The starting design is a nanobody whose three CDR loops lie against a largely helical OmpH family outer membrane protein from Bacteroidota. Every structure and every change in binding described here comes from computer prediction, with no laboratory measurement behind it.

Target sequence: MQRTLATLTFCAAALFATAQSREIKVVDTDAMRVSATKHTELVHKTVTLDADQRAKVQEVYMNYERQLDGLNQRFEIGGLSKEEREAEMAPQWASLERMVDEQLATILNPEQLGKWQEARR

Starting nanobody: QVQLVESGGGLVQAGGSLRLSCAASGRTDVVYNMGWFRQAPGKERESVAAINLIRGTTHYADSVKGRFTISRDNSKNTVYLQMNSLKPEDTAVYYCAASKRLVYFGEEGYDYWGQGTQVTVSS

Here is the predicted structure of the unmutated complex.
């Protein structure tokens, strides 16, 4: 064995240290608020939300925007090829969509939820 | 519930340009993504370009990057595909498609399809 264990150790440590120095930070932006408002308006036009429901639905879509931004930042750090990023992202996009659906189901009454689900079929 | 009508196809010489349009009507408020797909004879349909109508983000197949541009009008009822530096390999039927998904997810995530418009690039 002509290559030393120390050489492999140094390479691994350097890569590990570099990966650990990066941090994902998500802050709310005006673009996220505009997107969340557009989504909330669509729900309202479909099912007619009261003021309490509008505020809660707005927060559902703000949380969606924050999680999507964090997911996108993670892929920028992760070192995957573009094709690998897209293949890995698809299930996570689906998970975010399910999260939105589940949170809306806790906010909308049964009649509203039925209307929303029918409009989205 | 959503109708898509493509236009702008035709015959063009290699190196030339075409602009495809896709007009959406009906329940367009349920559509979050629109895209262009193409199918050449004897081949599977493939994604060409897509745009998210809320966020404005775009995606392109590697084979068309730098040559094709997807865009939308201010109303978001019409999307365009500007195709420059056309090659014989771009010959296909081009389909407009629309999706109710929050983010883009392959052909299986598209709910509405146009009838297609033929693009033929001669050498």
């Amino acid at each position: 064995m002509q290559r030393t264990l120390a050489t492999l150790t140094f390479c691994a440590a350097a890569l590990f240290a570099t990966a650990q120095s990066r941090e994902i930070k998500v802050v709310d932006t005006d673009a996220m608020r505009v997107s969340a408002t557009k989504h909330t308006e669509l729900v309202h036009k479909t099912v007619t939300l009261d003021a309490d429901q509008r505020a809660k639905v707005q927060e559902v879509y703000m949380n969606y925007e924050r999680q999507l931004d964090g997911l996108n930042q993670r892929f920028e750090i992760g070192g995957l090829s573009k094709e690998e990023r897209e293949a890995e992202m698809a299930p996570q996009w689906a998970s975010l969509e399910r999260m939105v659906d589940e949170q809306l189901a806790t906010i909308l009454n049964p009649e509203q939820l039925g209307k929303w689900q029918e409009a989205r079929r | 519930q959503v109708q898509l009508v493509e236009s702008g196809g035709g015959l063009v010489q290699a190196g030339g340009s075409l602009r495809l349009s896709c007009a959406a009507s009906g329940r367009t408020d349920v559509v979050y993504n629109m895209g262009w797909f193409r199918q050449a004879p004897g081949k599977e349909r493939e994604s060409v370009a897509a745009i998210n109508l809320i966020r404005g983000t775009t995606h392109y197949a590697d084979s068309v990057k730098g040559r094709f541009t997807i865009s939308r009008d201010n109303s978001k009822n019409t999307v365009y595909l500007q195709m420059n530096s056309l090659k014989p390999e771009d010959t296909a039927v081009y389909y407009c498609a629309a999706s109710k998904r929050l983010v883009y997810f392959g052909e299986e995530g598209y709910d509405y399809w146009g009838q297609g418009t033929q693009v033929t690039v001669s050498s």

Residues are numbered sequentially along each chain, not by an antibody scheme. The nanobody's CDR1 sits by target His39, Leu42 and Arg120, its CDR2 meets Ser35, Lys38, His39, Glu65 and Leu68, and its CDR3 reaches Tyr64, Trp93, Glu97, Val100, Arg120 and Arg121. Each design mutates the incumbent, the best nanobody so far, and is compared with it.

## Design 1: positions 32 and 105

p.Tyr32Leu replaces a CDR1 ring resting on target His39, Leu42 and Arg120, while p.Phe105Leu replaces a CDR3 ring that grazes target Trp93. The modelled interface deteriorates. No reliable binding pose emerges, so neither mutation can be singled out, and the starting design stays.

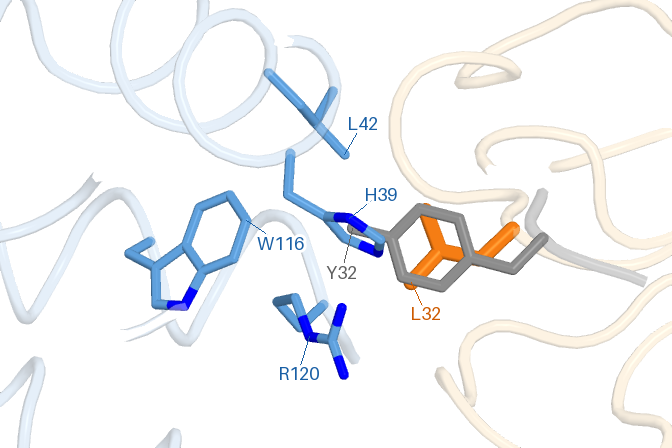
p.Tyr32Leu beside target His39, Leu42, Trp116 and Arg120, with the old side chain gray, the new one orange and target residues blue. Dashes in these pictures mark polar contacts in a single prediction; some don't hold up in repeat predictions, and the text doesn't count them.

## Design 2: positions 30 and 105

p.Val30Leu lengthens a CDR1 residue whose backbone hydrogen-bonds to target Arg120, and p.Phe105Tyr adds a hydroxyl to the ring near target Trp93. This pair scores far above the start and becomes the incumbent.

Leu30 nestles against the target's Leu42, Trp116, Ala119 and Arg120, and Tyr105 settles onto Trp93. Nanobody Tyr32 loses touch with Leu42 and Arg120, while nanobody Arg27 gains a salt bridge to target Glu118. Burying more nonpolar surface plausibly helps, though the mutations share the credit.

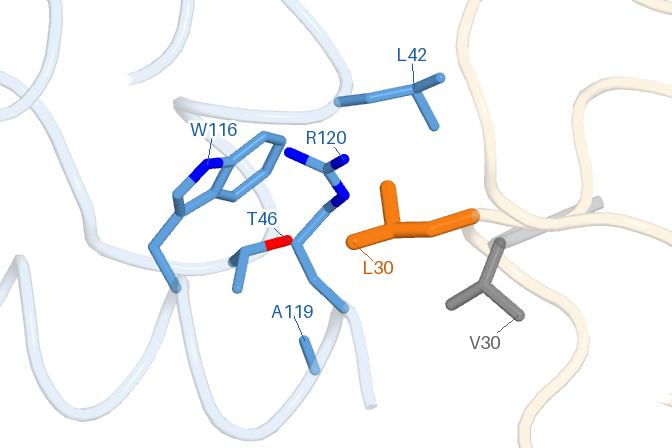
p.Val30Leu with target Leu42, Trp116, Ala119 and Arg120.

## Design 3: position 103

In CDR3, p.Val103Arg puts a long, charged side chain where valine leans on target Tyr64 and Trp93. The modelled interaction gets much weaker, and the incumbent holds.

Arg103 lies against the target's Leu68 and Trp93 but misses Tyr64. The nanobody also loses its Arg27 salt bridge and Leu30's contact with target Arg120, suggesting that this loop accommodates arginine at a cost elsewhere.

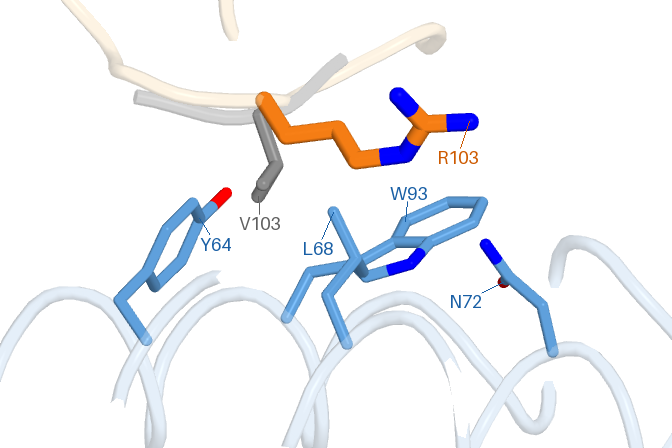
p.Val103Arg with target Tyr64, Leu68 and Trp93.

## Design 4: position 105

p.Tyr105Gln swaps the ring on target Trp93 for a flexible amide. The design scores about level with the incumbent, so tyrosine stays. Gln105 only brushes the target's Trp93 and Glu97, which suggests the ring contributes little at this stage.

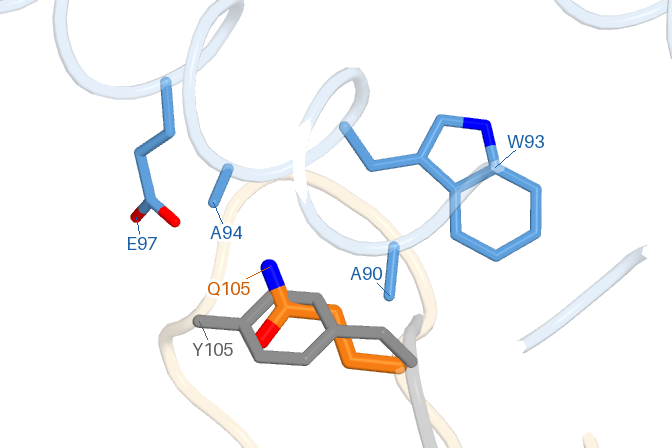
p.Tyr105Gln near target Trp93 and Glu97.

## Design 5: position 102

p.Leu102Ile alters a CDR3 residue that sits against target Tyr64, Glu97 and Val100, with a backbone hydrogen bond to Glu97. It is expected to reduce affinity sharply and is dropped.

The prediction finds no convincing pose. Isoleucine is as large and as greasy as leucine but branches closer to the backbone, so this site probably selects for shape.

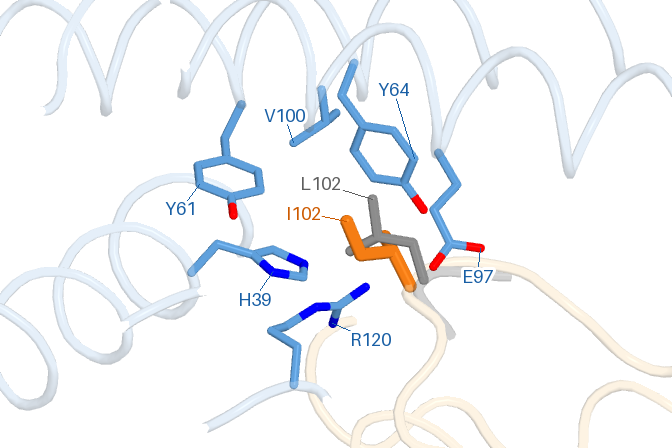
p.Leu102Ile among target Tyr64, Glu97 and Val100.

## Design 6: position 30

p.Leu30Gly removes the side chain touching target Leu42, Trp116, Ala119 and Arg120. The result scores below the incumbent, and leucine is kept.

Gly30 makes only a backbone hydrogen bond to target Arg120, as valine did. Nanobody Tyr32 returns to Leu42 and Arg120, apparently without making up the loss. This supports a real contribution from leucine's nonpolar bulk.

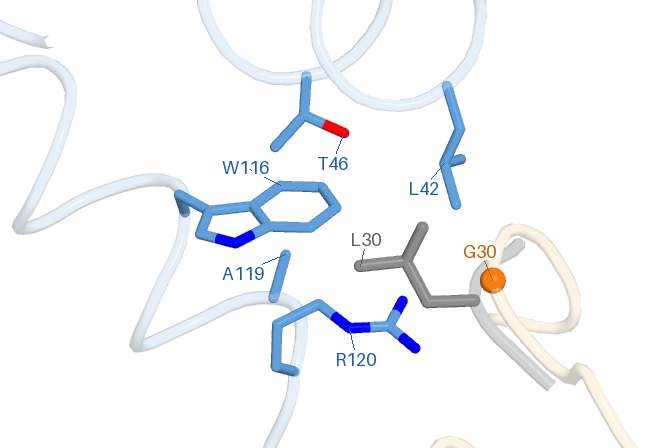
p.Leu30Gly with target Leu42, Trp116, Ala119 and Arg120.

## Design 7: position 32

p.Tyr32Leu now comes alone, replacing a tyrosine that rests only on target His39. The modelled interface improves, giving a new incumbent.

Leu32 lightly touches the target's His39 and Leu42, and nanobody Arg55 gains contact with target Ser35. These contacts hardly explain the gain, though a smaller residue may fit better beside Leu30. Design 1 had valine at 30 and leucine at 105, and either could account for its different result.

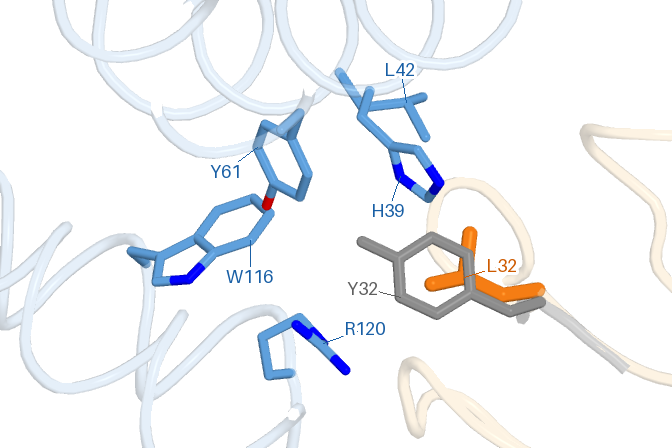
p.Tyr32Leu with target His39, Leu42 and Tyr61.

## Design 8: positions 55 and 103

p.Arg55Lys changes the CDR2 residue that touches target Ser35 and forms a salt bridge with Glu65. Alongside it, p.Val103Asp puts an acid where valine meets target Tyr64 and Trp93. Together they score far below the incumbent and are discarded.

There is no dependable pose to inspect. Lysine might bridge less well, or aspartate might pay to shed water beside aromatic rings, but the effects cannot be separated.

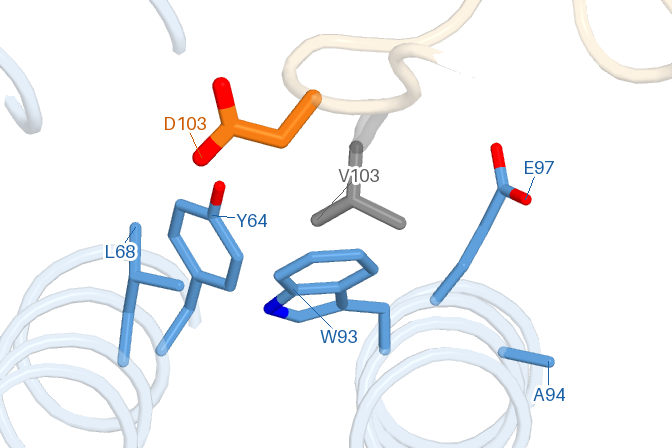
p.Val103Asp, laid onto the earlier design's pose, near target Tyr64, Trp93 and Glu97.

## Design 9: position 32

p.Leu32Arg brings a positive charge to the spot where leucine skims target His39 and Leu42. Predicted binding weakens greatly, so Leu32 remains. Without a trustworthy pose the cause is uncertain, but a long cation may be unwelcome so near target Arg120.

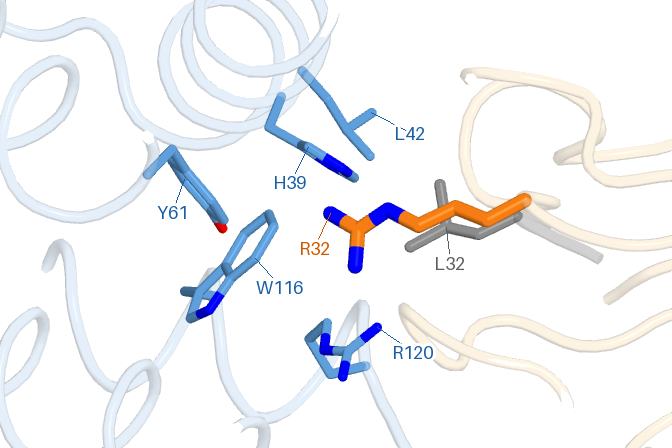
p.Leu32Arg near target His39, Leu42 and Arg120.

## Design 10: position 54

p.Ile54Thr makes a CDR2 residue smaller and more polar. The isoleucine lies along target Ser35, Lys38 and His39, and its backbone hydrogen-bonds to Lys38. The modelled interface deteriorates badly, leaving the incumbent in place.

Thr54 keeps those neighbours and hydrogen-bonds to Ser35 and His39, but loses the backbone bond. Nanobody Leu30 also slips off target Leu42, Trp116 and Arg120. The new polar bonds seem a poor trade for that packing.

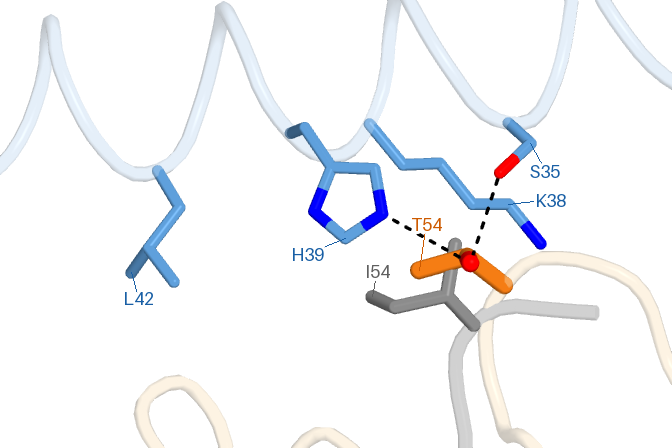
p.Ile54Thr against target Ser35, Lys38 and His39.

## Design 11: position 56

p.Gly56Asp adds an acid at a CDR2 position with no lasting target contact. Expected affinity is essentially unchanged, and glycine is retained. Asp56 finds no steady partner either, and neighbouring Arg55 leaves target Ser35 at no evident cost.

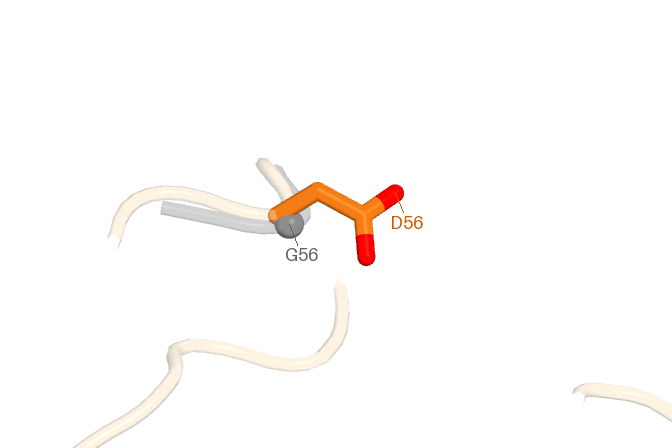
p.Gly56Asp, with no target residue close enough to draw.

## Design 12: positions 32 and 54

p.Leu32Asp introduces an acid where leucine grazes target His39 and Leu42, and p.Ile54Leu reshapes the side chain on target Ser35, Lys38 and His39. The modelled interaction becomes far weaker, and neither is adopted.

Asp32 hydrogen-bonds to His39, while Leu54 loses both His39 and the backbone bond to Lys38. Nanobody Leu30 comes away from target Trp116, Ala119 and Arg120. Whichever mutation is responsible, a large drop again accompanies disturbed packing at Leu30.

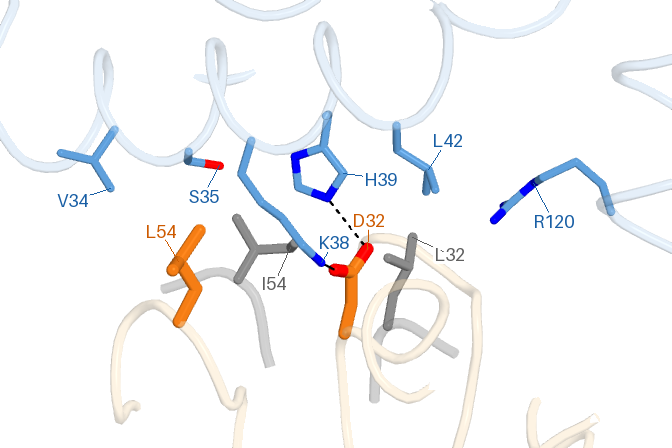
p.Ile54Leu and p.Leu32Asp with target Ser35, Lys38, His39 and Leu42.

## Design 13: positions 103 and 104

p.Val103Arg again replaces the valine on target Tyr64 and Trp93, this time with p.Tyr104Pro, at a residue that just reaches Trp93. The combination is expected to enhance affinity and takes over as incumbent.

Arg103 lies on Trp93, where it could make a cation–π interaction, and Pro104 stays in only faint contact. Nanobody Tyr105 gains target Ala87 and Ala90. Proline may stiffen the loop into a shape that suits arginine, although Leu32 is also new since Design 3, so proline's role is unproven.

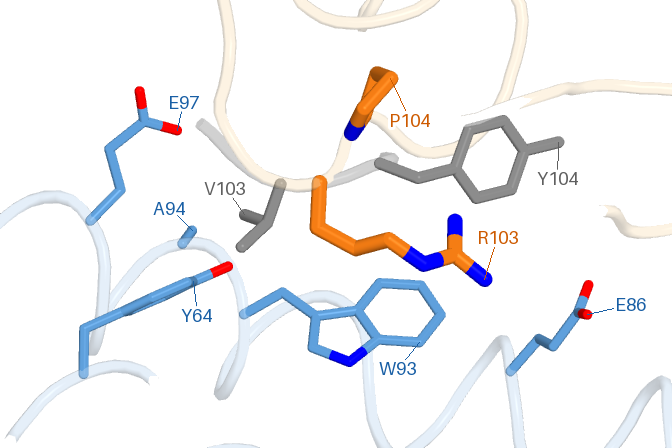
p.Val103Arg and p.Tyr104Pro with target Tyr64, Glu86 and Trp93.

## Design 14: positions 101 and 102

p.Arg101Asn removes a charge at the fringe of target Glu97 and Arg120, while p.Leu102Tyr enlarges the residue on target Tyr64, Glu97 and Val100. This design scores far below the incumbent and is set aside.

No credible pose is found. Crowding by tyrosine would fit the sensitivity seen with isoleucine, but losing Arg101 may matter too.

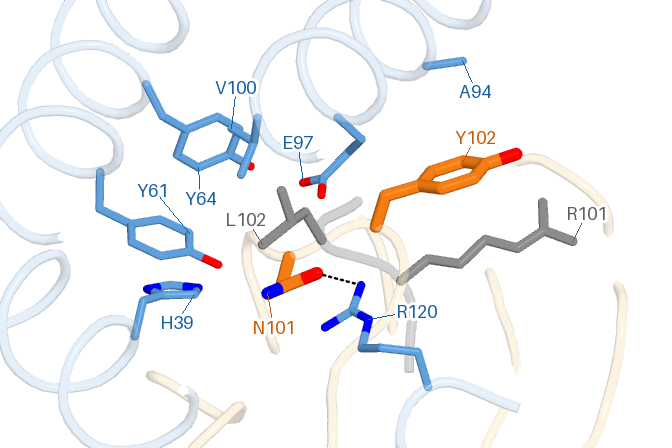
p.Leu102Tyr and p.Arg101Asn near target Tyr64, Glu97, Val100 and Arg120.

## Design 15: position 103

p.Arg103Phe exchanges the arginine on target Trp93 for an aromatic ring. The modelled interaction gets weaker, so arginine stays.

Phe103 contacts the target's Leu68 and Trp93, while nanobody Tyr105 loses target Ala87. Arginine also reached Leu68 in Design 3, hinting that leaning that way seats the loop less well.

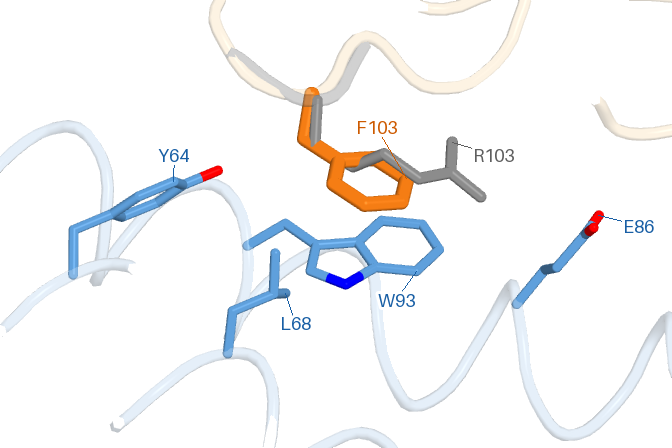
p.Arg103Phe with target Tyr64, Leu68 and Trp93.

## What the target wants

The best overall is Design 13, carrying p.Val30Leu, p.Tyr32Leu, p.Val103Arg, p.Tyr104Pro and p.Phe105Tyr. It scores far above the start, with a confidently predicted interface.

Final nanobody: QVQLVESGGGLVQAGGSLRLSCAASGRTDLVLNMGWFRQAPGKERESVAAINLIRGTTHYADSVKGRFTISRDNSKNTVYLQMNSLKPEDTAVYYCAASKRLRPYGEEGYDYWGQGTQVTVSS

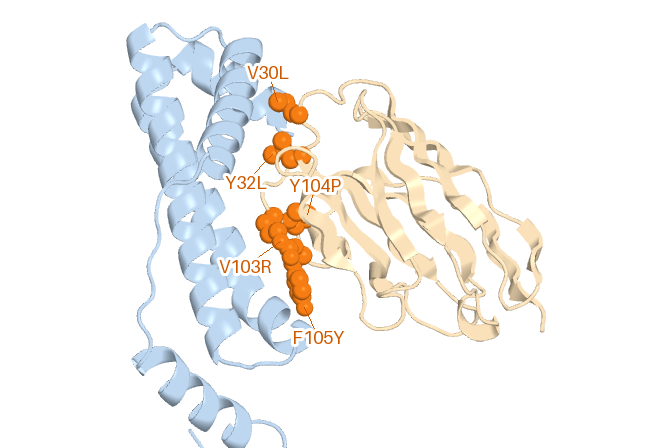
The final complex, with the target pale blue, the nanobody pale orange and side chains that differ from the start as orange spheres.

The predictions favor well-fitted nonpolar side chains at three nanobody positions: Leu30 against target Leu42, Trp116, Ala119 and Arg120; Ile54 along Ser35, Lys38 and His39; and Leu102 against Tyr64, Glu97 and Val100. With Leu30 present, they prefer a modest, uncharged leucine at 32. The nanobody's Arg55 salt bridge to target Glu65 and its Lys100 hydrogen bonds to target Ala119 and Arg120 persist, though neither is tested alone.

Around target Trp93, the predictions favor nanobody Arg103 accompanied by Pro104, with Tyr105 spreading over target Glu86, Ala87 and Ala90. Position 105 tolerates glutamine in an earlier background, and 56 accepts an acid. They disfavor charge at 32, stripping the side chain at 30, changing the shape of 102, and trading packing at 54 for hydrogen bonds. Because the same mutation can score differently in different company, each is best judged together with its neighbours.